# Editing a minibinder against 6,7-dimethyl-8-ribityllumazine synthase

The target was 6,7-dimethyl-8-ribityllumazine synthase from Methylocella silvestris.

Target sequence: MAIPRRSLTELDQNAAGAHFLIVEARYYDSIGAMLLAGAKAALERARASHELVSVPGALEIPIAIEIATDQAKRAGAPFAGAVALGCVIRGETYHFEIVAAESARALMQLAVAHKLPLGNGILTVDTEAQAEERADPDRGDKGGDAARAAVALHCLARRAGALS

Starting binder: SNNEKITVKEAIEIIEEYMEYYKENGYYGVYTALEVYKEYLEKNYPLDEKIKLKDFEALLAFAILFGKEADDNDDDDKKKKKKKH

Co-folded model of the target and the binder:
């Protein structure tokens, strides 16, 4: 019934011709650039194309995804999935716990309501150094991980026929 | 095949079993994602309505995968110790 967690990293990464949405929050510009580089590289390896939308902060990501995916559906060219990229650092982000929890819950609500393959690359960390380690494509590569998850979910949905 | 269906009540019961499992094992991101999916079903469907089993299975997989990413992105050394057990 349930998909084992480790099988997700082994799922199909071939999404040739698929077009993904990336929504990034660039509040921390250096961290954001690293997350984006990783995500782009992962989508390129999947043979997918992307469209990029930038927003000021993590709380804006869910509404930006909803707006862009609705516009794409109305235009007859729905996205294959979306990738959320952002960073929330404790003590530097006012109301850290609220921002982290509200953005994560809103992303899940949106993914369910639209049956949207969605990769979550919003980092929630205690320090800038932790954020750098996770964002760096040569280290944690969490932006790449989020893109790979979006691709894997897209491929799963395509095979199941549930989200095509 | 594509026509197999499940009642919303049955779907919620399955989600609740997964919620309990992931809560007991410290995967609060997965617990939260499953809770959101459960709430979506409760809000949008009467309990005796039947939905496509494949749709339910796909969204259940989404919830688990999405929640797992949230747990992995939440890089707090205190939470990592909790998951070791």
């Amino acid at each position: 019934m349930a998909i084992p967690r480790r099988s997700l990293t082994e799922l199909d990464q071939n999404a040739a011709g698929a077009h993904f949405l990336i929504v990034e929050a660039r509040y921390y510009d250096s961290i954001g650039a690293m997350l984006l580089a990783g995500a782009k590289a992962a989508l390129e390896r999947a043979r997918a194309s992307h469209e990029l939308v930038s927003v000021p902060g993590a709380l804006e990501i869910p509404i930006a995804i909803e707006i862009a995916t609705d516009q794409a559906k109305r235009a007859g060219a729905p996205f294959a999935g979306a990738v959320a990229l952002g960073c929330v650092i404790r003590g530097e982000t006012y109301h850290f716990e609220i921002v982290a929890a509200e953005s994560a819950r809103a992303l899940m609500q949106l993914a369910v309501a639209h049956k949207l393959p969605l990769g979550n690359g919003i980092l929630t960390v205690d320090t800038e150094a932790q954020a750098e380690e996770r964002a760096d494509p040569d280290r944690g590569d969490k932006g790449g991980d989020a893109a790979r998850a979006a691709v894997a979910l897209h491929c799963l949905a395509r095979r199941a026929g549930a989200l095509s | 095949s594509n026509n197999e269906k499940i009642t919303v009540k049955e779907a919620i019961e399955i989600i609740e079993e997964y919620m309990e499992y992931y809560k007991e094992n410290g995967y609060y991101g997965v617990y939260t994602a499953l809770e959101v999916y459960k709430e979506y079903l409760e809000k949008n469907y009467p309990l005796d309505e039947k939905i496509k089993l494949k749709d339910f299975e796909a969204l259940l997989a989404f919830a688990i995968l999405f929640g797992k990413e949230a747990d992995d992105n939440d890089d707090d050394d205190k939470k990592k110790k909790k998951k070791k057990h």

All structures and outcomes here were computed, and none was confirmed by experiment.

## Step 1: p.Tyr18His

The predicted effect of p.Tyr18His was neutral for binding. In the binder's first helix, Tyr18 had rested against target Met1, whereas the smaller histidine found no steady partner. That contact with the target's terminus appeared dispensable. The starting design remained the template, the best design so far and the basis for the next edit.

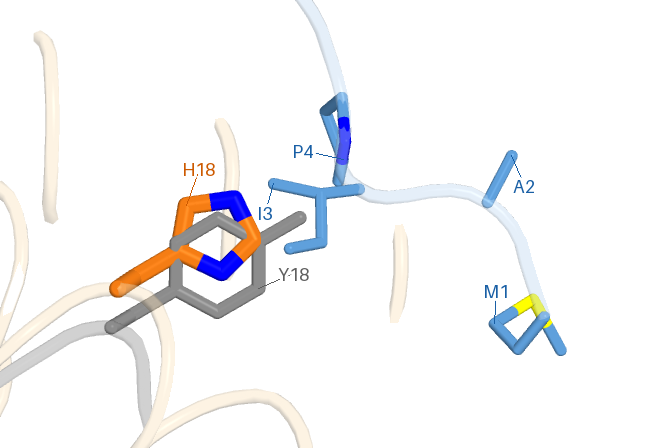
The p.Tyr18His edit beside target Met1, Ala2, Ile3 and Pro4, with the old side chain gray, the new one orange and target residues blue. Throughout, dashed lines are the polar contacts of just the one model drawn; only those that persist from model to model count as bonds in the text.

## Step 2: p.Leu59Met + p.Asp74Ser

Per the model, binding after p.Leu59Met + p.Asp74Ser moved upward relative to the template. In the binder's third helix, Leu59 had leaned on target Lys115; the flexible methionine met target Val112 instead, plausibly a better nonpolar match. In the following loop, Asp74 had hydrogen-bonded to target Thr124, which serine only grazed. The salt bridge from binder Asp55 to target Lys115 also disappeared. Neither edit could be credited alone, and both entered the template.

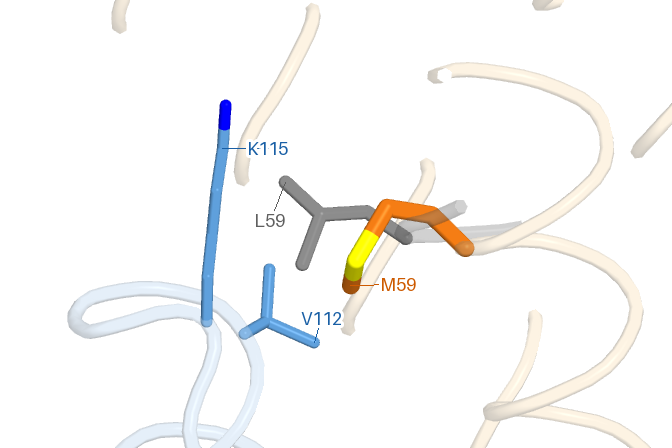
The p.Leu59Met edit with target Val112 and Lys115.

## Step 3: p.Glu69Leu

Predicted affinity for the p.Glu69Leu variant stayed about the same. Glu69, in the binder's third helix, had touched target Gly119, Asn120 and Ala149 and hydrogen-bonded to the Asn120 backbone. Leucine, unable to make that bond, lay against target Asp145 and Ala149. Nonpolar contact may have offset the loss, and the template kept glutamate.

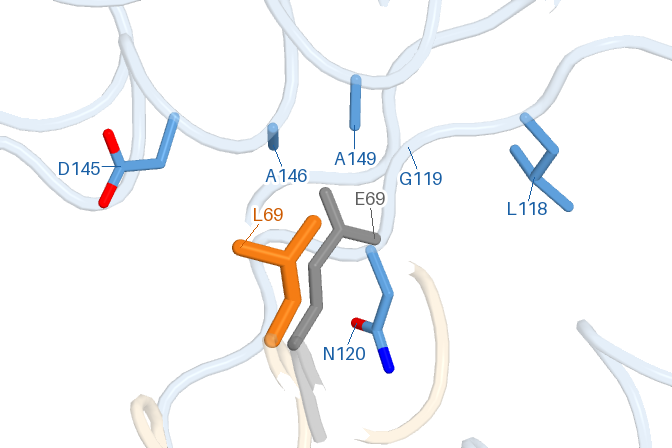
The p.Glu69Leu edit with target Gly119, Asn120, Asp145 and Ala149.

## Step 4: p.Asn2Phe

The p.Asn2Phe edit was computed to be neutral for binding. Asn2, in the binder's opening loop, had touched target Leu163, but phenylalanine held no steady contact despite its larger hydrophobic surface. The edit was set aside.

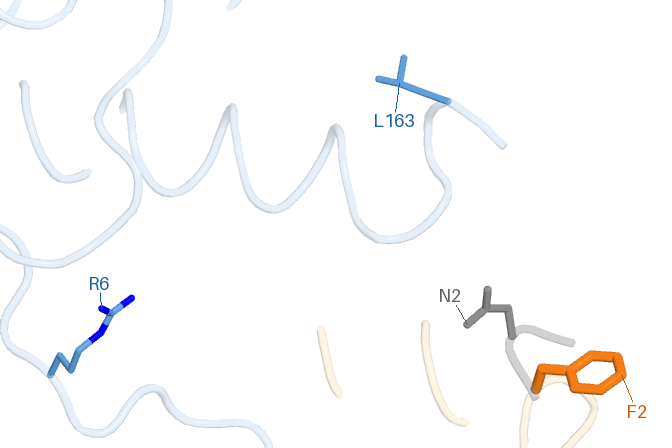
The p.Asn2Phe edit with target Arg6 and Leu163.

## Step 5: p.Lys79His

Modelled binding after p.Lys79His moved neither up nor down appreciably. Neither residue engaged the target steadily from this site in the binder's highly charged fourth helix. Binder Asn2 and Leu65 slipped from target Leu163 and Leu8, respectively, at no evident cost. The template stood.

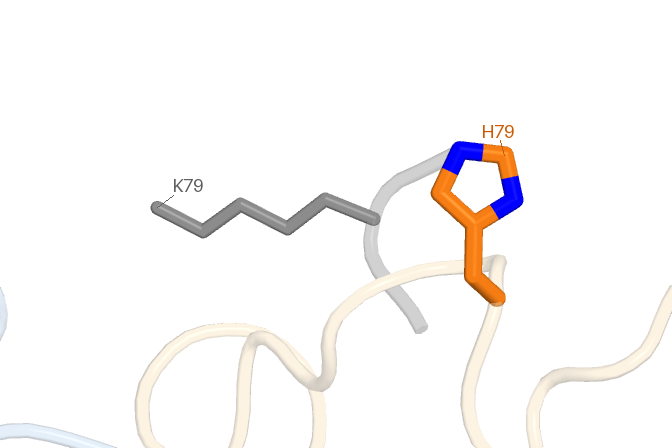
The p.Lys79His edit, with the old binder laid onto the new pose and no target residue close enough to draw.

## Step 6: p.Phe66Leu

Predicted affinity went up for the p.Phe66Leu variant. From the binder's third helix, Phe66 had spanned target Leu107, Met108, Leu118 and Asn120. Leucine settled against target Ala111 and Leu118, while binder Thr32 gained contact with target Met108. A smaller aliphatic group may have suited this hydrophobic patch between helix and strand better than a rigid ring. The edit joined the template.

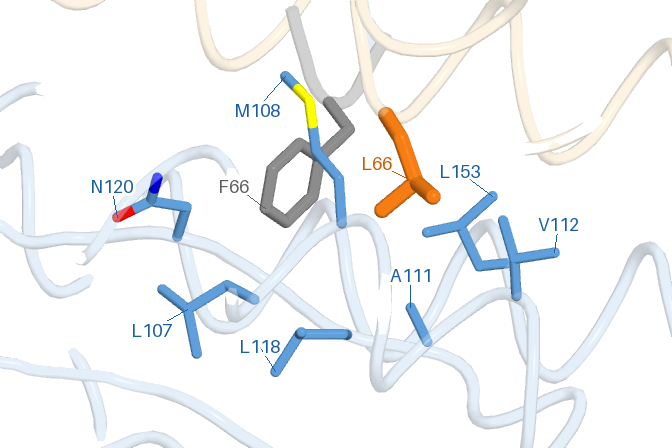
The p.Phe66Leu edit with target Leu107, Met108, Ala111, Leu118 and Asn120.

## Step 7: p.Lys84Leu

For p.Lys84Leu, the predicted effect on binding was neutral. This position in the binder's terminal loop had no lasting partner before or after, so leucine had nothing to bury itself against. Binder Lys78 came near the like-charged target Arg90 without a clear penalty. Lys84 was retained.

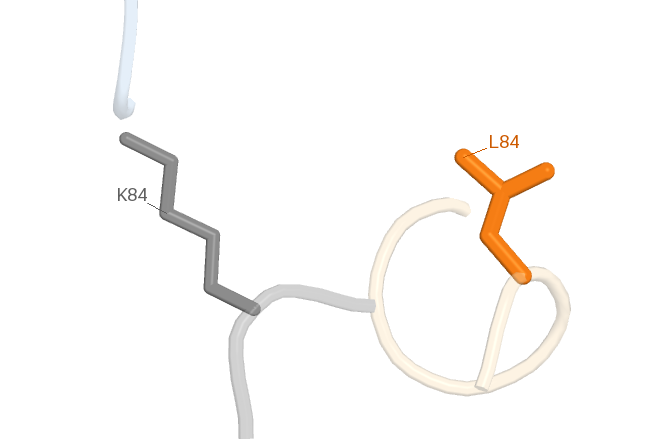
The p.Lys84Leu edit, with the old binder superposed on the new pose and no target residue in range.

## Step 8: p.Lys81Ala

Per the model, p.Lys81Ala left binding level with the template. Shortening this side chain in the binder's fourth helix removed a charge but neither broke nor made a steady target contact. The edit was not kept.

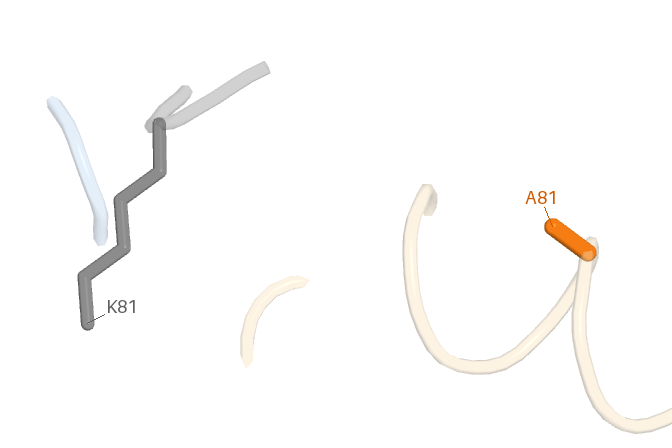
The p.Lys81Ala edit, with the old binder overlaid on the new pose and no target residue near enough to show.

## Step 9: p.Lys80Asn

Expected affinity for the p.Lys80Asn variant was essentially unchanged. Binder Lys80 had lain near target Arg134 in the starting design, but in the template it had no steady partner, and neither did asparagine. There was probably little repulsion left to relieve, and lysine stayed.

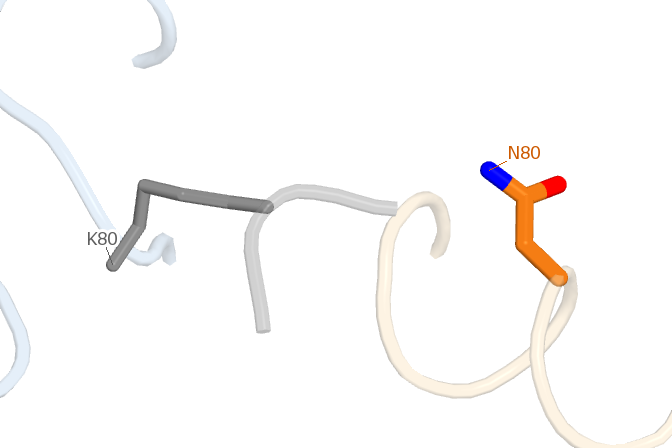
The p.Lys80Asn edit, with the old binder placed on the new pose and no target residue within drawing distance.

## Step 10: p.Ala58Val

The predicted effect of p.Ala58Val was strongly favorable for binding. Ala58, in the binder's third helix, had only brushed target Leu156, Ala160 and Ala162. Valine nestled against target Ala157, Ala162 and Leu163, and binder Lys54 gained contact with target Gly161 and Ala162, including a hydrogen bond to the Gly161 backbone. The added methyl groups probably filled a nonpolar gap at the end of the target's last helix. This variant became the template.

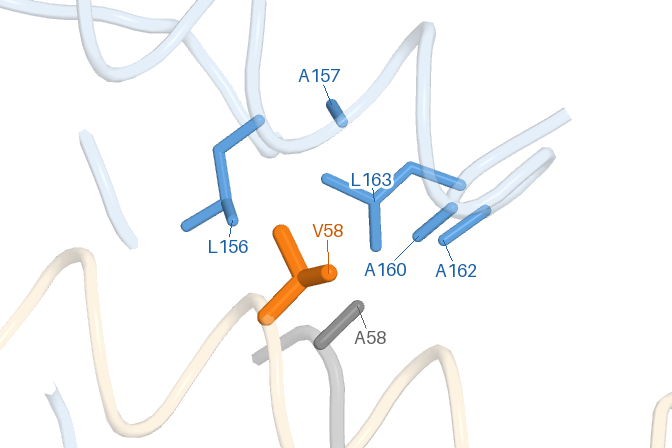
The p.Ala58Val edit with target Leu156, Ala157, Ala160, Ala162 and Leu163.

## Step 11: p.Tyr37Ala + p.Glu69Leu

Modelled binding after p.Tyr37Ala + p.Glu69Leu moved sharply downward. In the binder's second helix, Tyr37 had covered target Val112, which alanine scarcely reached. Leu69 lay against target Gly119, Asn120 and Ala149 without glutamate's hydrogen bond, and binder Lys54 lost its bond to target Gly161. Because p.Glu69Leu alone had been neutral, the missing ring was the likelier cause, although that comparison involved an earlier template. Both edits were dropped.

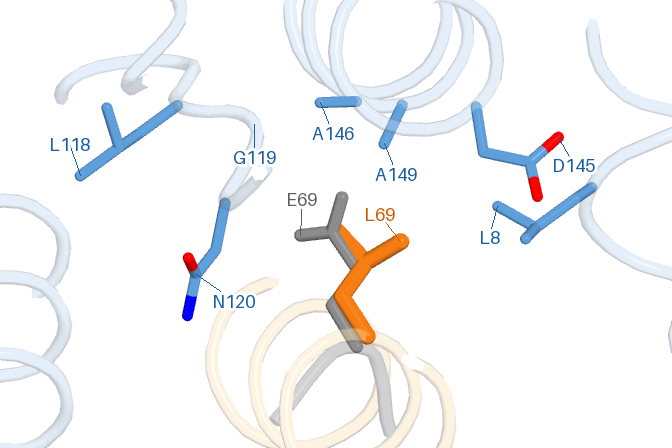
The p.Glu69Leu edit with target Gly119, Asn120 and Ala149.

## Step 12: p.Tyr37Met

Predicted affinity for the p.Tyr37Met variant went down. Methionine still touched target Val112, but binder Lys54 came away from target Gly161 and Ala162. Together with the alanine variant, this suggested that a broad ring supported the pose better than a small or flexible side chain. The template kept Tyr37.

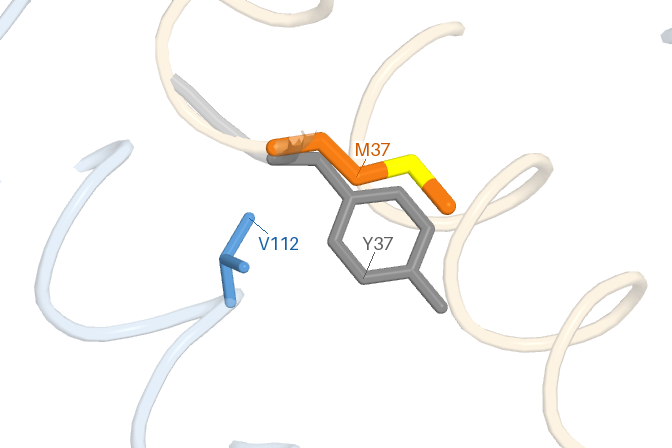
The p.Tyr37Met edit with target Val112.

## Step 13: p.Phe62Gln

The p.Phe62Gln edit was computed to be favorable for binding. In the binder's third helix, Phe62 had lain against target Leu116, Pro117, Leu153 and Leu163. Glutamine kept Leu153, reached target Met108, Ala111 and Leu118, and hydrogen-bonded to the Leu118 backbone. Its amide apparently satisfied a polar group amid nonpolar side chains.

The pose also shifted: binder Thr32 moved from target Met108 to Arg105, and binder Lys54 traded its bond to target Gly161 for contact with Ala160. The gain may therefore have been partly indirect. The edit was carried forward.

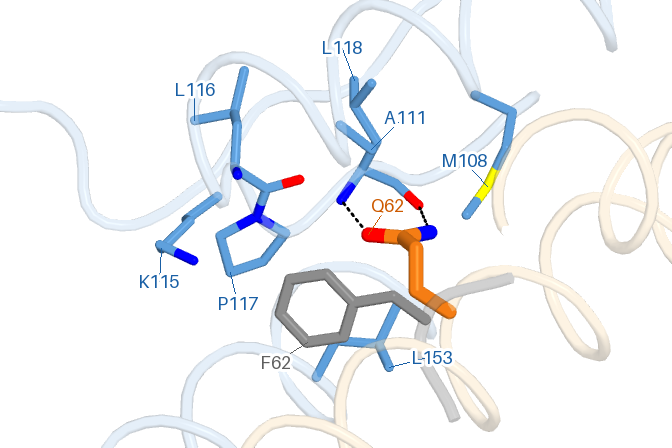
The p.Phe62Gln edit with target Met108, Ala111, Leu116, Pro117, Leu118 and Leu153.

## Step 14: p.Tyr18Glu + p.Lys68Arg

Per the model, binding after p.Tyr18Glu + p.Lys68Arg moved in neither direction. Binder Tyr18 had touched target Ile3, whereas glutamate formed a salt bridge with target Arg5. Binder Lys68 had lacked a steady partner, and arginine merely skimmed that same Arg5. Water may have weakened the peripheral ion pair, or the edits may have cancelled. Neither was adopted.

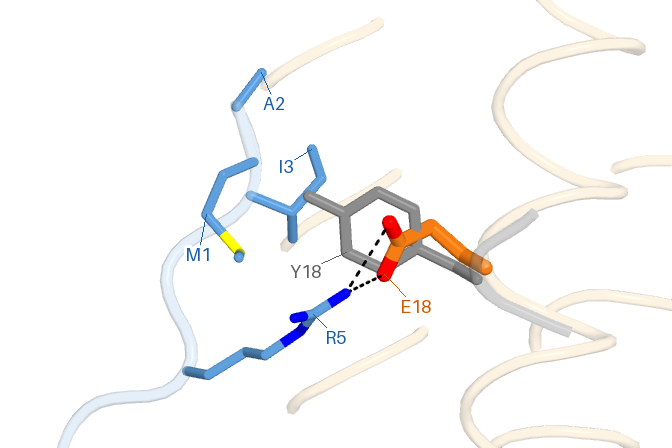
The p.Tyr18Glu edit with target Met1, Ala2, Ile3 and Arg5.

## Step 15: p.Lys78Glu

Predicted affinity for the p.Lys78Glu variant held roughly steady. Neither side chain had a lasting target contact, which probably explained why reversing a charge in the binder's fourth helix mattered so little. The template was unchanged.

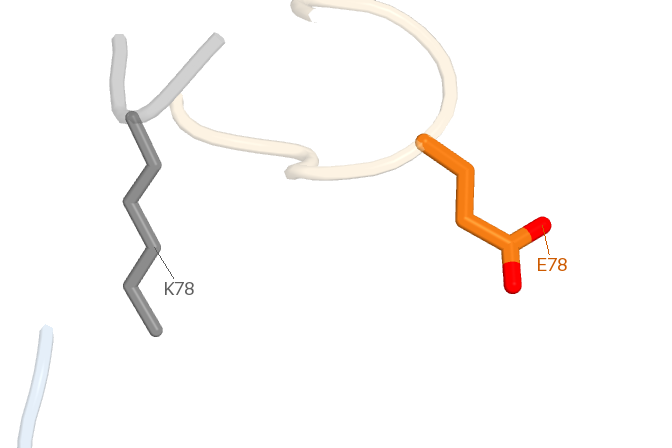
The p.Lys78Glu edit, with the old binder laid onto the new pose and no target residue nearby to draw.

## Step 16: p.Gln62Asp

The predicted effect of p.Gln62Asp was unfavorable for binding. Like glutamine, aspartate touched target Leu153 and hydrogen-bonded to the target's Leu118 backbone, but it lost side-chain packing against Met108, Ala111 and Leu118. A restored salt bridge between binder Asp55 and target Lys115 did not compensate. The hydrogen bond alone thus seemed insufficient when a shorter, charged group occupied this nonpolar site. Gln62 stayed.

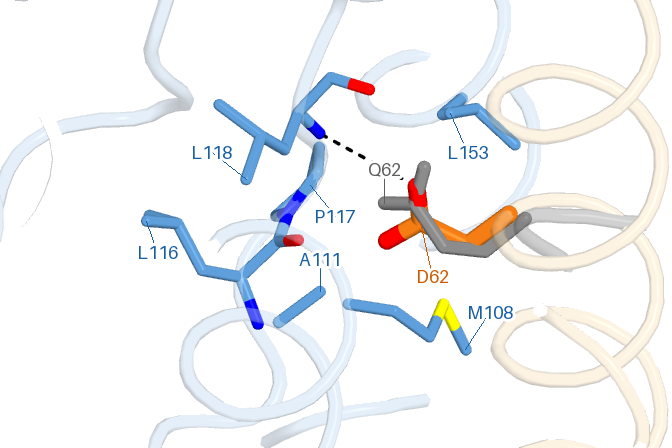
The p.Gln62Asp edit with target Met108, Ala111, Leu118 and Leu153.

## Step 17: p.Asp77Gln

Modelled binding after p.Asp77Gln neither rose nor fell noticeably. Asp77, in the binder's fourth helix, had no steady partner, and the longer, neutral glutamine only just reached target Asp126. So glancing a contact presumably offered little, and the edit was left out.

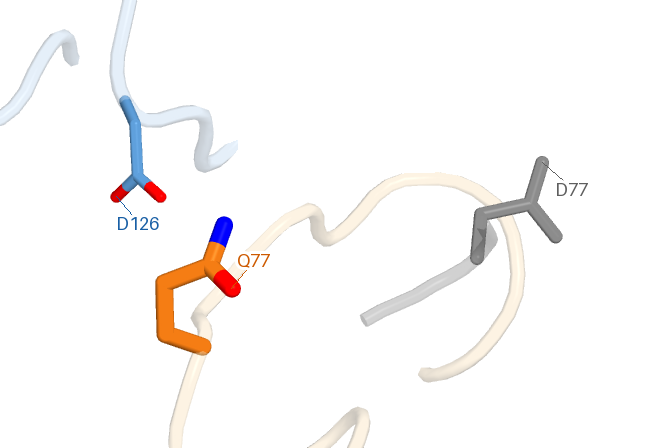
The p.Asp77Gln edit near target Asp126, with the old binder superposed on the new pose.

## Step 18: p.Gln62Lys

Predicted affinity for the p.Gln62Lys variant went down steeply. Lysine still touched target Leu153 but gave up glutamine's contacts with Met108, Ala111 and Leu118, hydrogen-bonding to the backbone of target Lys115 instead. Binder Met59 also lost target Met108. Since both charges had fared poorly at position 62, the cost of burying an ionized group was a plausible common cause. The template retained glutamine.

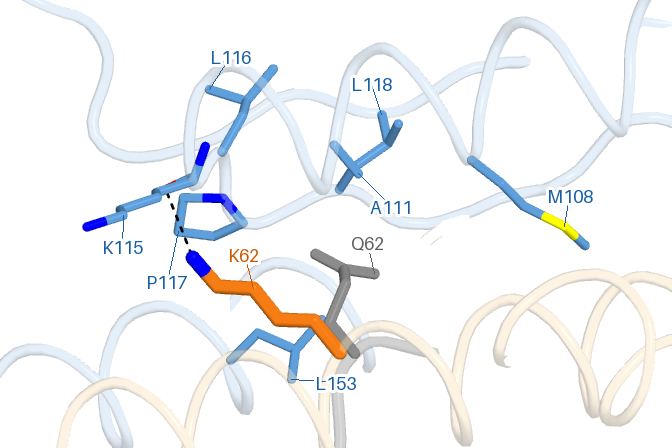
The p.Gln62Lys edit with target Met108, Ala111, Lys115, Leu118 and Leu153.

## The final design and the target's preferences

The best design was the template from step 13, carrying p.Ala58Val + p.Leu59Met + p.Phe62Gln + p.Phe66Leu + p.Asp74Ser. Its interface was modelled with confidence, and its predicted binding was far better than that of the start.

Final binder: SNNEKITVKEAIEIIEEYMEYYKENGYYGVYTALEVYKEYLEKNYPLDEKIKLKDFEVMLAQAILLGKEADDNSDDDKKKKKKKH

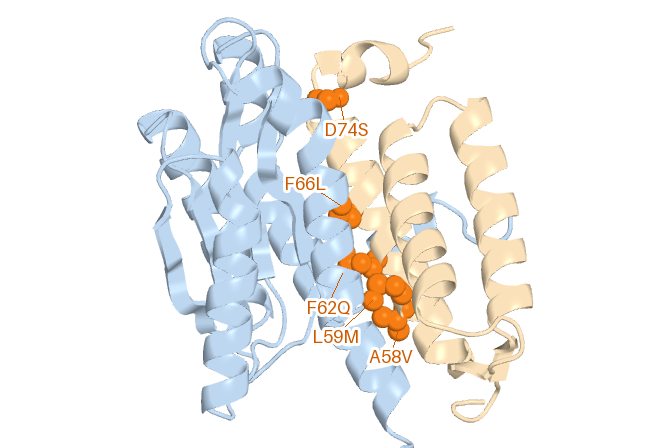
The final complex, with the target pale blue, the binder pale orange and side chains differing from the start as orange spheres.

The predictions favored closely fitted, uncharged side chains at the core of the binder's third helix. Position 58 suited valine, against target Leu156 and Ala157, and position 66 suited leucine, against target Ala104, Leu107 and Met108. Position 62 did best with glutamine, which combined packing with a hydrogen bond to the target's Leu118 backbone. Met59 lay over target Met108, Ala111 and Val112, although its benefit was never separated from that of Ser74. In the second helix, the predictions favored tyrosine at position 37, against target Val112.

Several unedited binder residues completed the interface. Val36 and Tyr40 rested on the same target helix, Glu35 paired with target Arg105, and Asn73 and Asp75 made backbone hydrogen bonds with the target strand at Thr124.

The predictions argued against either charge at binder position 62, giving up the ring at 37, and keeping phenylalanine at 62 or 66. Edits near the target's amino terminus or in the binder's charged tail offered no predicted gain.